# Substitutions in a minibinder against a bacterial Rrf2 family transcriptional regulator

Target sequence: MRLTRAGEYAVRCILYLCNKGQGTLVSRHEIAERSNIPTLFLAKIAQQLAKKGFIEIRQGARGGFVLTKNPADISLLEVVETMIGEIYLNDCILRPETCEAHETCAVHQVWQEARRQLRATLASASMAELSRGRICPELTVMPETADPSGEAPPDEPGPPGD

Starting minibinder sequence: HPSPAHQARLIAKIEKARPELDELRAKIANGDISSKDALARLAEKVKELDSIEAQGATDKVVLMANQLMFETLEVIVALQ

A model of the two together, with the target as the first chain:
């Protein structure tokens, strides 16, 4: 299993909206530009996020997206599985009927535990927590084009001076 | 609400679109199709897959269509 571009872009979109604040209307253009998400992708991603109740899409020239669900109640798992469906690591987990010994198979049991741990890890990470942490700005969310375009990097959550 | 036979027809459309996308990817990689013609075909495929939900698809079938639609969008972005 691999995180798709759609899953990655959905996470970026939600993180940006978290950064702007729940209930804040953010234009589609701003999100696409600041999060380096292709416009065609963002339109389709937003439809799926809205269907799950994470955001509201406001129509019109002054429209955009509003984060409507509390980011503390949105897990990374939920965002990823909205885009790619439920995570499976192996076919014997996805389709247990294809392996008649699946309940007693030692390899199947290892796959089940690995999947459980992976999903638990992603479920434990809220979008609120992730939006407050250091998010790979050095991966240059727009890597090779950040400097030549003059495009501002994503918001930098520097540690506050204590 | 949608009949099982109707869902099966929608699933068949999605399953047919996958080898068509794979064939188109191969033509792009081999230089057997222009970028303009490839983009036109890819755009048609996105439109077809995006329309599946409005044809009474269940959530499971919509997820199938959207997965292939996003794969198709990746090809479009790579050509631009």
């Amino acid at each position: 299993m691999r995180l798709t571009r759609a899953g990655e872009y959905a996470v970026r979109c939600i993180l940006y909206l978290c950064n702007k604040g729940q209930g804040t209307l953010v234009s589609r253009h701003e999100i696409a530009e600041r999060s380096n998400i292709p416009t065609l992708f963002l339109a389709k991603i937003a439809q799926q996020l809205a269907k799950k109740g994470f955001i509201e899409i406001r129509q019109g020239a002054r429209g955009g997206f509003v984060l409507t669900k509390n980011p503390a109640d949105i897990s990374l798992l939920e965002v990823v599985e909205t885009m790619i469906g439920e995570i499976y690591l192996n076919d014997c987990i996805l389709r247990p009927e294809t392996c008649e010994a699946h309940e007693t198979c030692a390899v199947h049991q290892v796959w089940q535990e690995a999947r459980r741990q992976l999903r638990a890890t992603l479920a434990s990470a809220s979008m609120a927590e992730l939006s407050r942490g250091r998010i790979c700005p050095e991966l240059t969310v727009m890597p090779e084009t950040a400097d030549p375009s003059g495009e501002a990097p994503p918001d930098e959550p520097g540690p506050p001076g204590d | 609400h949608p009949s099982p036979a109707h869902q099966a027809r929608l699933i068949a459309k999605i399953e047919k679109a996958r080898p068509e996308l794979d064939e188109l990817r191969a033509k792009i990689a081999n230089g057997d199709i222009s970028s303009k013609d490839a983009l036109a075909r890819l755009a048609e495929k996105v439109k077809e897959l995006d329309s599946i939900e409005a044809q009474g698809a269940t959530d499971k079938v919509v997820l199938m269509a959207n997965q292939l639609m996003f794969e198709t969008l990746e090809v479009i972005v790579a050509l631009q």

All structures and changes in binding described here are computed, not measured.

## D50R

How does the D50R variant fare against the reference, meaning the best design so far, here the starting sequence?

Result: It fares far worse in the prediction. In the reference, Asp50 on the binder's second helix lies against the target's Lys44 and forms a salt bridge with it. Arginine reverses the charge, probably turning attraction into repulsion. The variant cannot be placed reliably on the target, so its contacts are unknown.

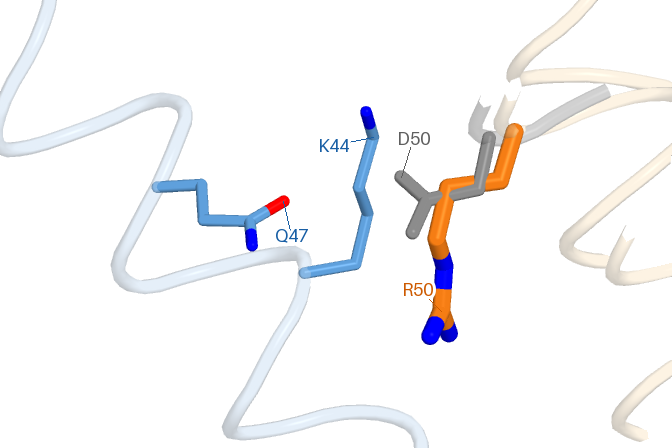
D50R near the target's Lys44 and Gln47, with the old side chain gray, the new one orange and target residues blue. Only one of the repeated predictions is pictured each time, with dashes for its possible hydrogen bonds; the text goes by what most predictions agree on, which may be fewer bonds.

## F70D

Is F70D a neutral change as far as binding goes?

Result: No, it is predicted to be highly detrimental. Phe70, on the binder's third helix, nestles among the target's Ala6, Phe41, Lys44, Ile45 and Met83. Aspartate is short and charged, presumably a poor occupant for this mostly nonpolar pocket, and no trustworthy binding arrangement emerges.

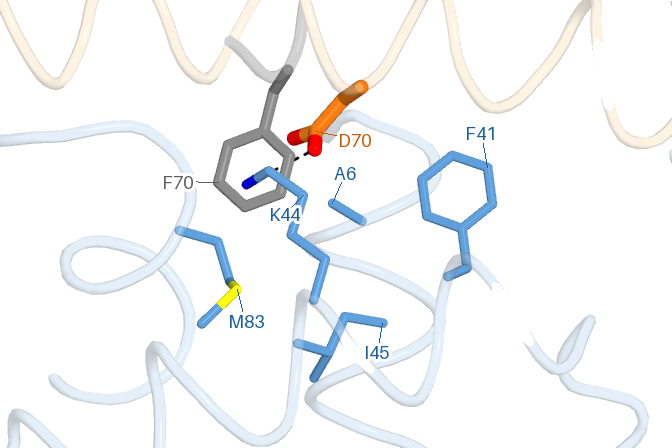
F70D with the target's Ala6, Phe41, Lys44, Ile45 and Met83.

## M69E

Is the M69E variant predicted to bind less well than the reference?

Result: No, better binding is predicted. Met69, on the binder's third helix, rests against the target's Lys44. Glutamate keeps that contact and adds a salt bridge, which likely explains the gain: it suits both the lysine's hydrocarbon stem and its charged tip.

Nearby, the binder's Asn66 now touches and hydrogen-bonds to Lys44, while Asp50 keeps its salt bridge but loses its packing there. The binder's Glu53 also settles against the target's Lys51. M69E is carried forward into the reference.

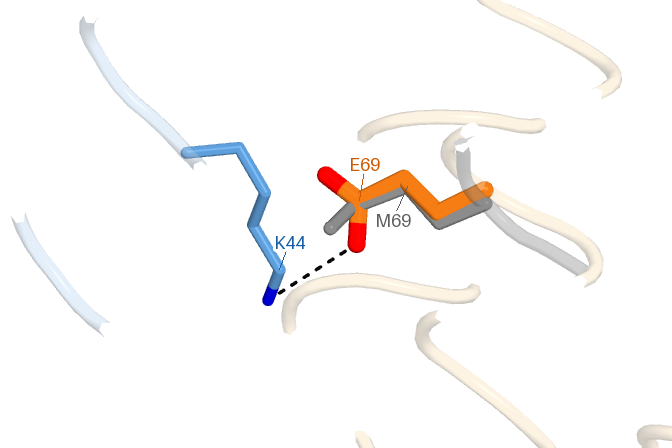
M69E beside the target's Lys44.

## E74M

Hypothetically, would E74M make this binder worse at binding the target or better?

Result: Worse, according to the prediction. Glu74, on the binder's third helix, lies against the target's Arg5 and Phe41, and methionine touches the same residues. The contacts alone do not explain the loss, though a long nonpolar side chain may be a poor neighbour for the charged arginine.

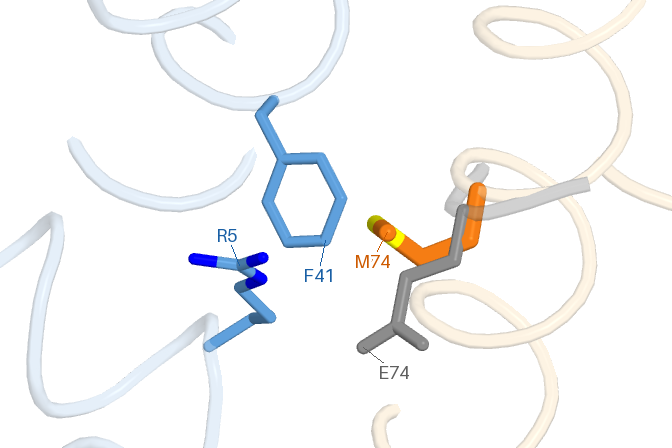
E74M with the target's Arg5 and Phe41.

## N66Y

How does the N66Y variant compare with the reference?

Result: It is predicted to fare much worse. Asn66, on the binder's third helix, hydrogen-bonds to the target's Lys44 and Gln48 and sits close against Lys44. A tyrosine ring may be too bulky for a spot that suits a compact amide, but the modelled complex is too uncertain to show this.

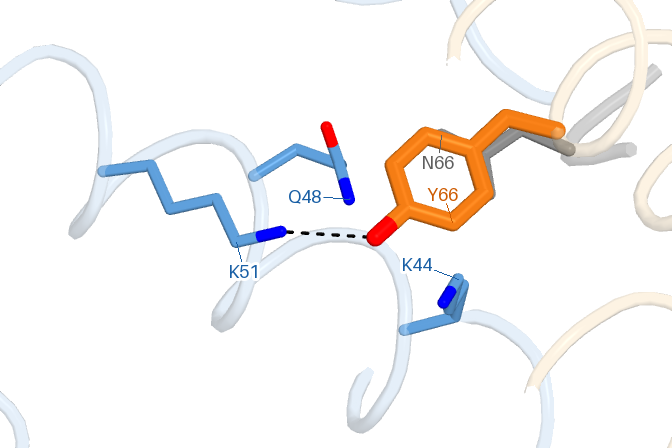
N66Y with the target's Lys44, Gln48 and Lys51.

## D59E

As far as binding goes, is D59E neutral?

Result: Yes, it is predicted to be about neutral. Asp59, on the binder's third helix, forms a salt bridge with the target's Lys51. The longer glutamate gives that up and only grazes the target's Lys52. The bridge seems dispensable here, perhaps because the binder's Glu53 also pairs with Lys51. The reference keeps Asp59.

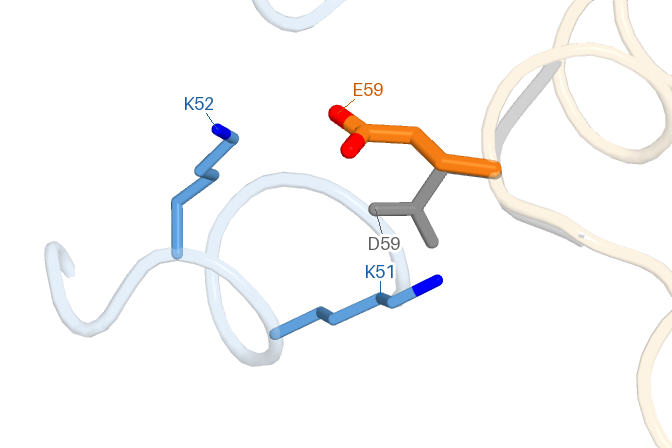
D59E near the target's Lys51 and Lys52.

## S35D

Is weaker binding predicted for the S35D variant than for the reference?

Result: No, comparable binding is expected. Ser35, on the binder's second helix, makes no lasting contact with the target, and neither does aspartate. An added negative charge apparently does little without a partner within reach, and Ser35 stays.

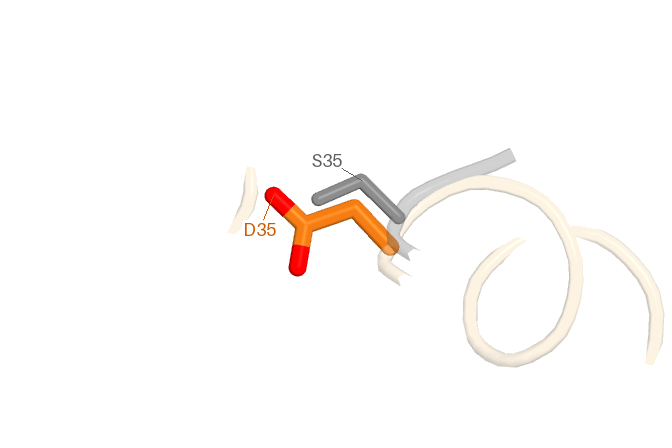
S35D, with no target residue close enough to be drawn.

## V77S

Would V77S make the binder worse or better at binding the target?

Result: Neither, as modelled. Val77, near the end of the binder's third helix, leans on the target's Pro38 and Phe41. The smaller, polar serine hardly reaches either, suggesting that this nonpolar contact can be loosened at little cost. The reference retains valine.

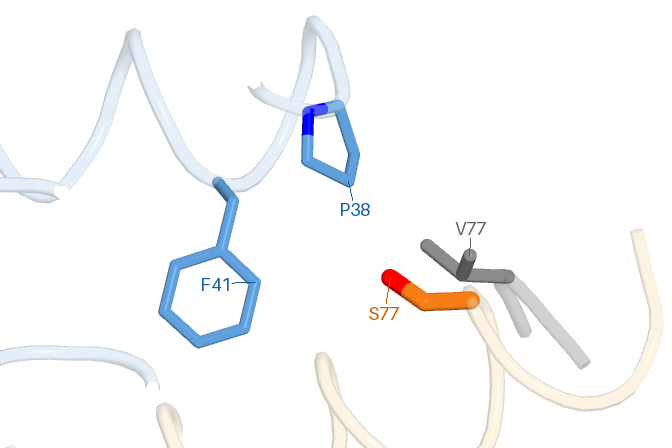
V77S with the target's Pro38 and Phe41.

## E74A

How does the E74A variant fare against the reference?

Result: It fares about equally in the prediction. Alanine only brushes the target's Arg5 and Phe41, which Glu74 lies against, and the binder's Glu53 loses its packing against the target's Lys51. Glutamate thus seems to contribute little, and methionine's penalty probably comes from what it adds more than from the missing charge. Glu74 stays.

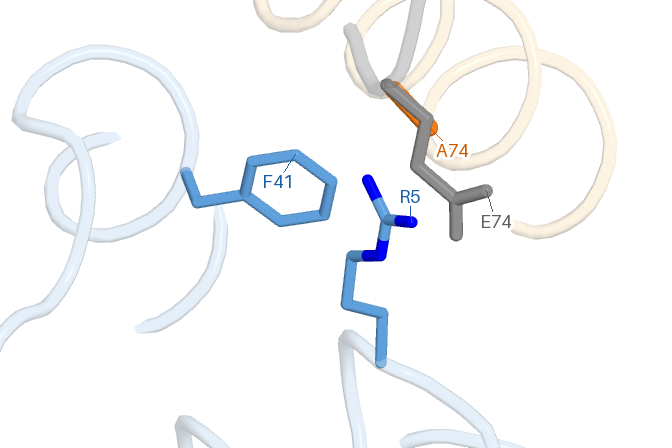
E74A with the target's Arg5 and Phe41.

## L73M

Is L73M a neutral change for binding?

Result: No, it is predicted to be beneficial. Leu73, on the binder's third helix, covers the target's Leu40 and Phe41. Methionine keeps both contacts and also reaches the target's Lys44. The binder's Ile76 now meets Leu40, although Glu53 no longer nestles against the target's Lys51.

A flexible, unbranched side chain plausibly follows this nonpolar surface better than leucine does. L73M joins M69E in the reference.

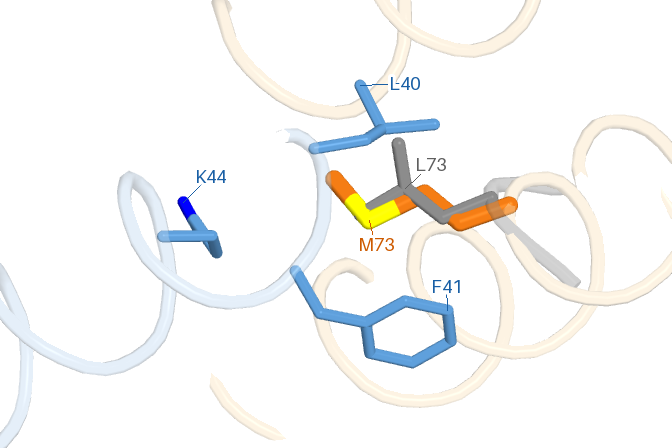
L73M with the target's Leu40, Phe41 and Lys44.

## V77N

Would the V77N variant be expected to bind less well than the reference?

Result: Yes, weaker binding is predicted. The binder's Val77 touches the target's Pro38 and Phe41, whereas asparagine keeps only Pro38. Reduced contact is unlikely to be the whole reason, since serine is tolerated, albeit before L73M. The larger polar amide may be costly to hold against a nonpolar surface without a hydrogen-bond partner.

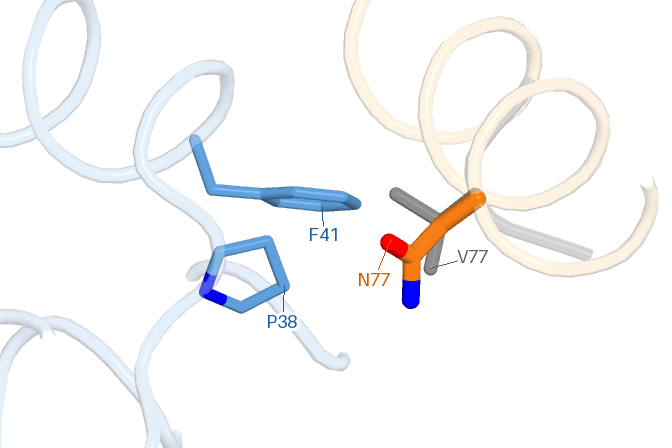
V77N with the target's Pro38 and Phe41.

## E74L

Hypothetically, would E74L weaken or strengthen binding?

Result: It is predicted to weaken it. Leucine lies against the target's Arg5 and Phe41 just as the binder's Glu74 does, so the contacts again offer no clear cause. With methionine also unfavorable and alanine neutral, a reasonable inference is that nonpolar bulk is unwelcome beside Arg5.

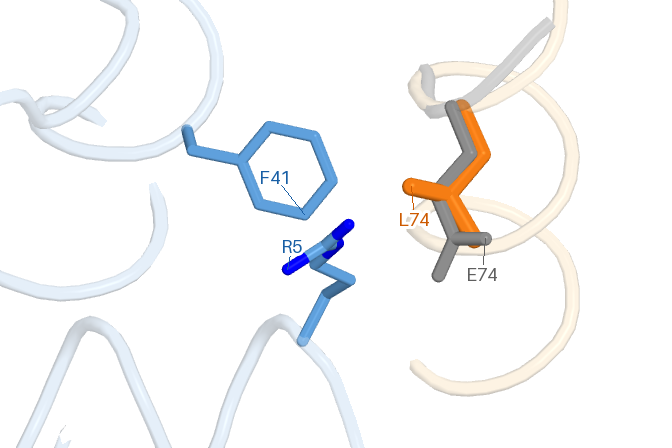
E74L with the target's Arg5 and Phe41.

## F70Y

How does the F70Y variant measure up to the reference?

Result: It is predicted to fare better. Tyrosine keeps the contacts of the binder's Phe70 with the target's Ala6, Phe41, Lys44, Ile45 and Met83. It also touches the target's Gln48 and hydrogen-bonds both to that residue and to the backbone of Ile45.

The binder's Asn66 gives up its own hydrogen bond to Gln48, and Glu74 loses contact with the target's Arg5. The gain probably comes from a ring that still fills the pocket while its hydroxyl finds polar partners. F70Y is carried forward.

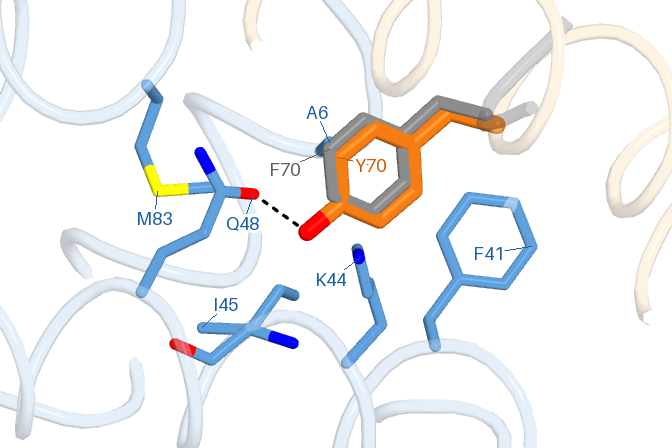
F70Y with the target's Ala6, Phe41, Lys44, Ile45, Gln48 and Met83.

## Y70S

Does Y70S leave binding unchanged?

Result: No, the prediction is strongly unfavorable. The binder's Tyr70 fills the pocket and hydrogen-bonds to the target's Ile45 and Gln48. Serine loses those bonds and only skims the target's Thr4, Ala6 and Phe41, although the binder's Glu74 regains contact with Arg5. As with aspartate, the likely problem is a vacated pocket: a hydroxyl seems useful only with a ring to fill the space and position it.

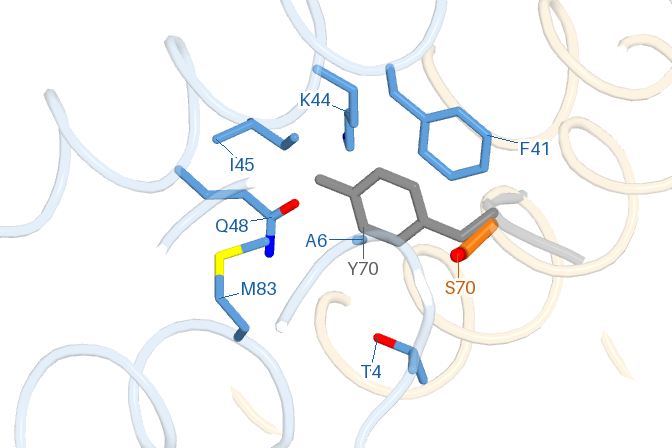
Y70S with the target's Thr4, Ala6, Phe41, Lys44, Ile45, Gln48 and Met83.

## N66Y alongside Tyr70

Is N66Y predicted to weaken binding in the current reference, which carries Met73 and Tyr70?

Result: Yes, far weaker binding is predicted. Tyrosine preserves the hydrogen bond and packing that the binder's Asn66 makes with the target's Lys44, and adds contact with Gln48. The binder's Asp59 loses its salt bridge to the target's Lys51, but D59E loses that bridge at little cost, so the contacts do not account for so large a drop. Excess bulk remains a plausible reason in both backgrounds.

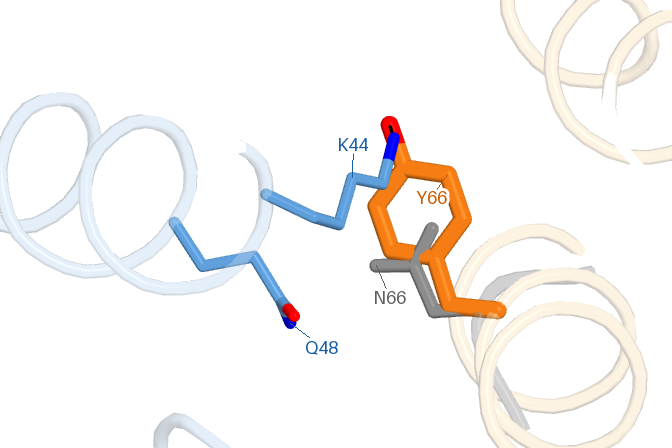
N66Y with the target's Lys44 and Gln48.

## D50W

Would D50W make this binder worse or better at binding the target?

Result: Worse, by prediction. Tryptophan lies against the target's Lys44 and Gln47 but cannot form the salt bridge that the binder's Asp50 makes with Lys44. Together with the arginine variant, this suggests that negative charge is worth more here than added contact area. Asp50 stays.

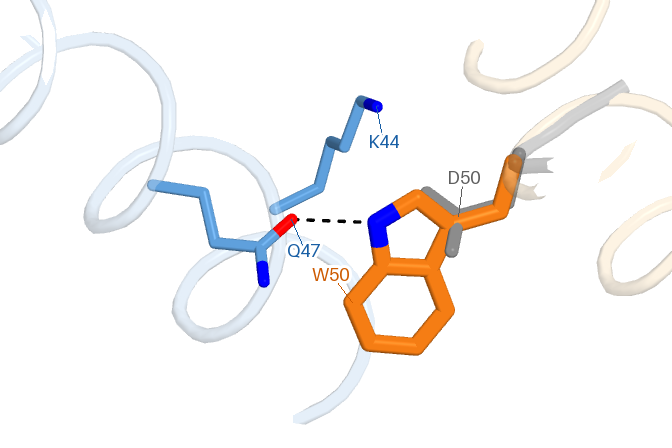
D50W with the target's Lys44 and Gln47.

## What the target wants from a binder

The best design combines M69E, L73M and F70Y. It is predicted to bind far better than the starting design, and its interface is modelled with confidence.

Final minibinder sequence: HPSPAHQARLIAKIEKARPELDELRAKIANGDISSKDALARLAEKVKELDSIEAQGATDKVVLMANQLEYETMEVIVALQ

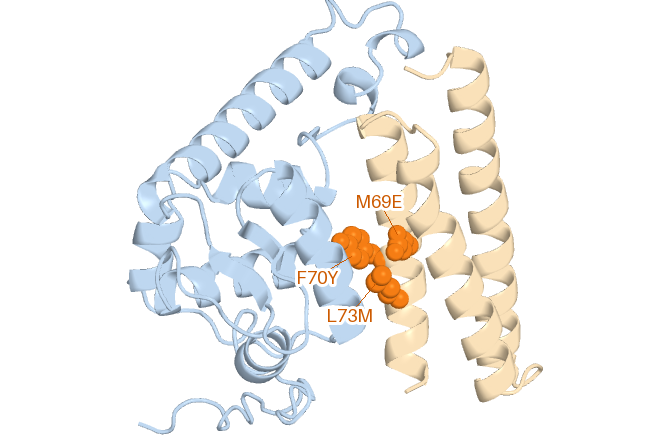
The whole final complex, with the target pale blue, the binder pale orange and the side chains that differ from the start as orange spheres.

The predictions favor an aromatic anchor at binder position 70, in the pocket formed by the target's Ala6, Phe41, Lys44, Ile45 and Met83. Tyrosine does best of the residues tried, adding hydrogen bonds to Gln48 and the Ile45 backbone. Beside it, they favor flexible, nonpolar methionine at position 73, spanning the target's Leu40, Phe41 and Lys44.

Around the target's Lys44, they favor acidic side chains at binder positions 50 and 69, with compact, hydrogen-bonding asparagine at 66. Other binder positions appear more forgiving, tolerating aspartate at 35, glutamate at 59, alanine at 74 and serine at 77, each tried singly and without gain.

The predictions argue against small polar or charged residues at binder position 70, arginine or tryptophan at 50, tyrosine at 66, bulky nonpolar residues at 74 and asparagine at 77.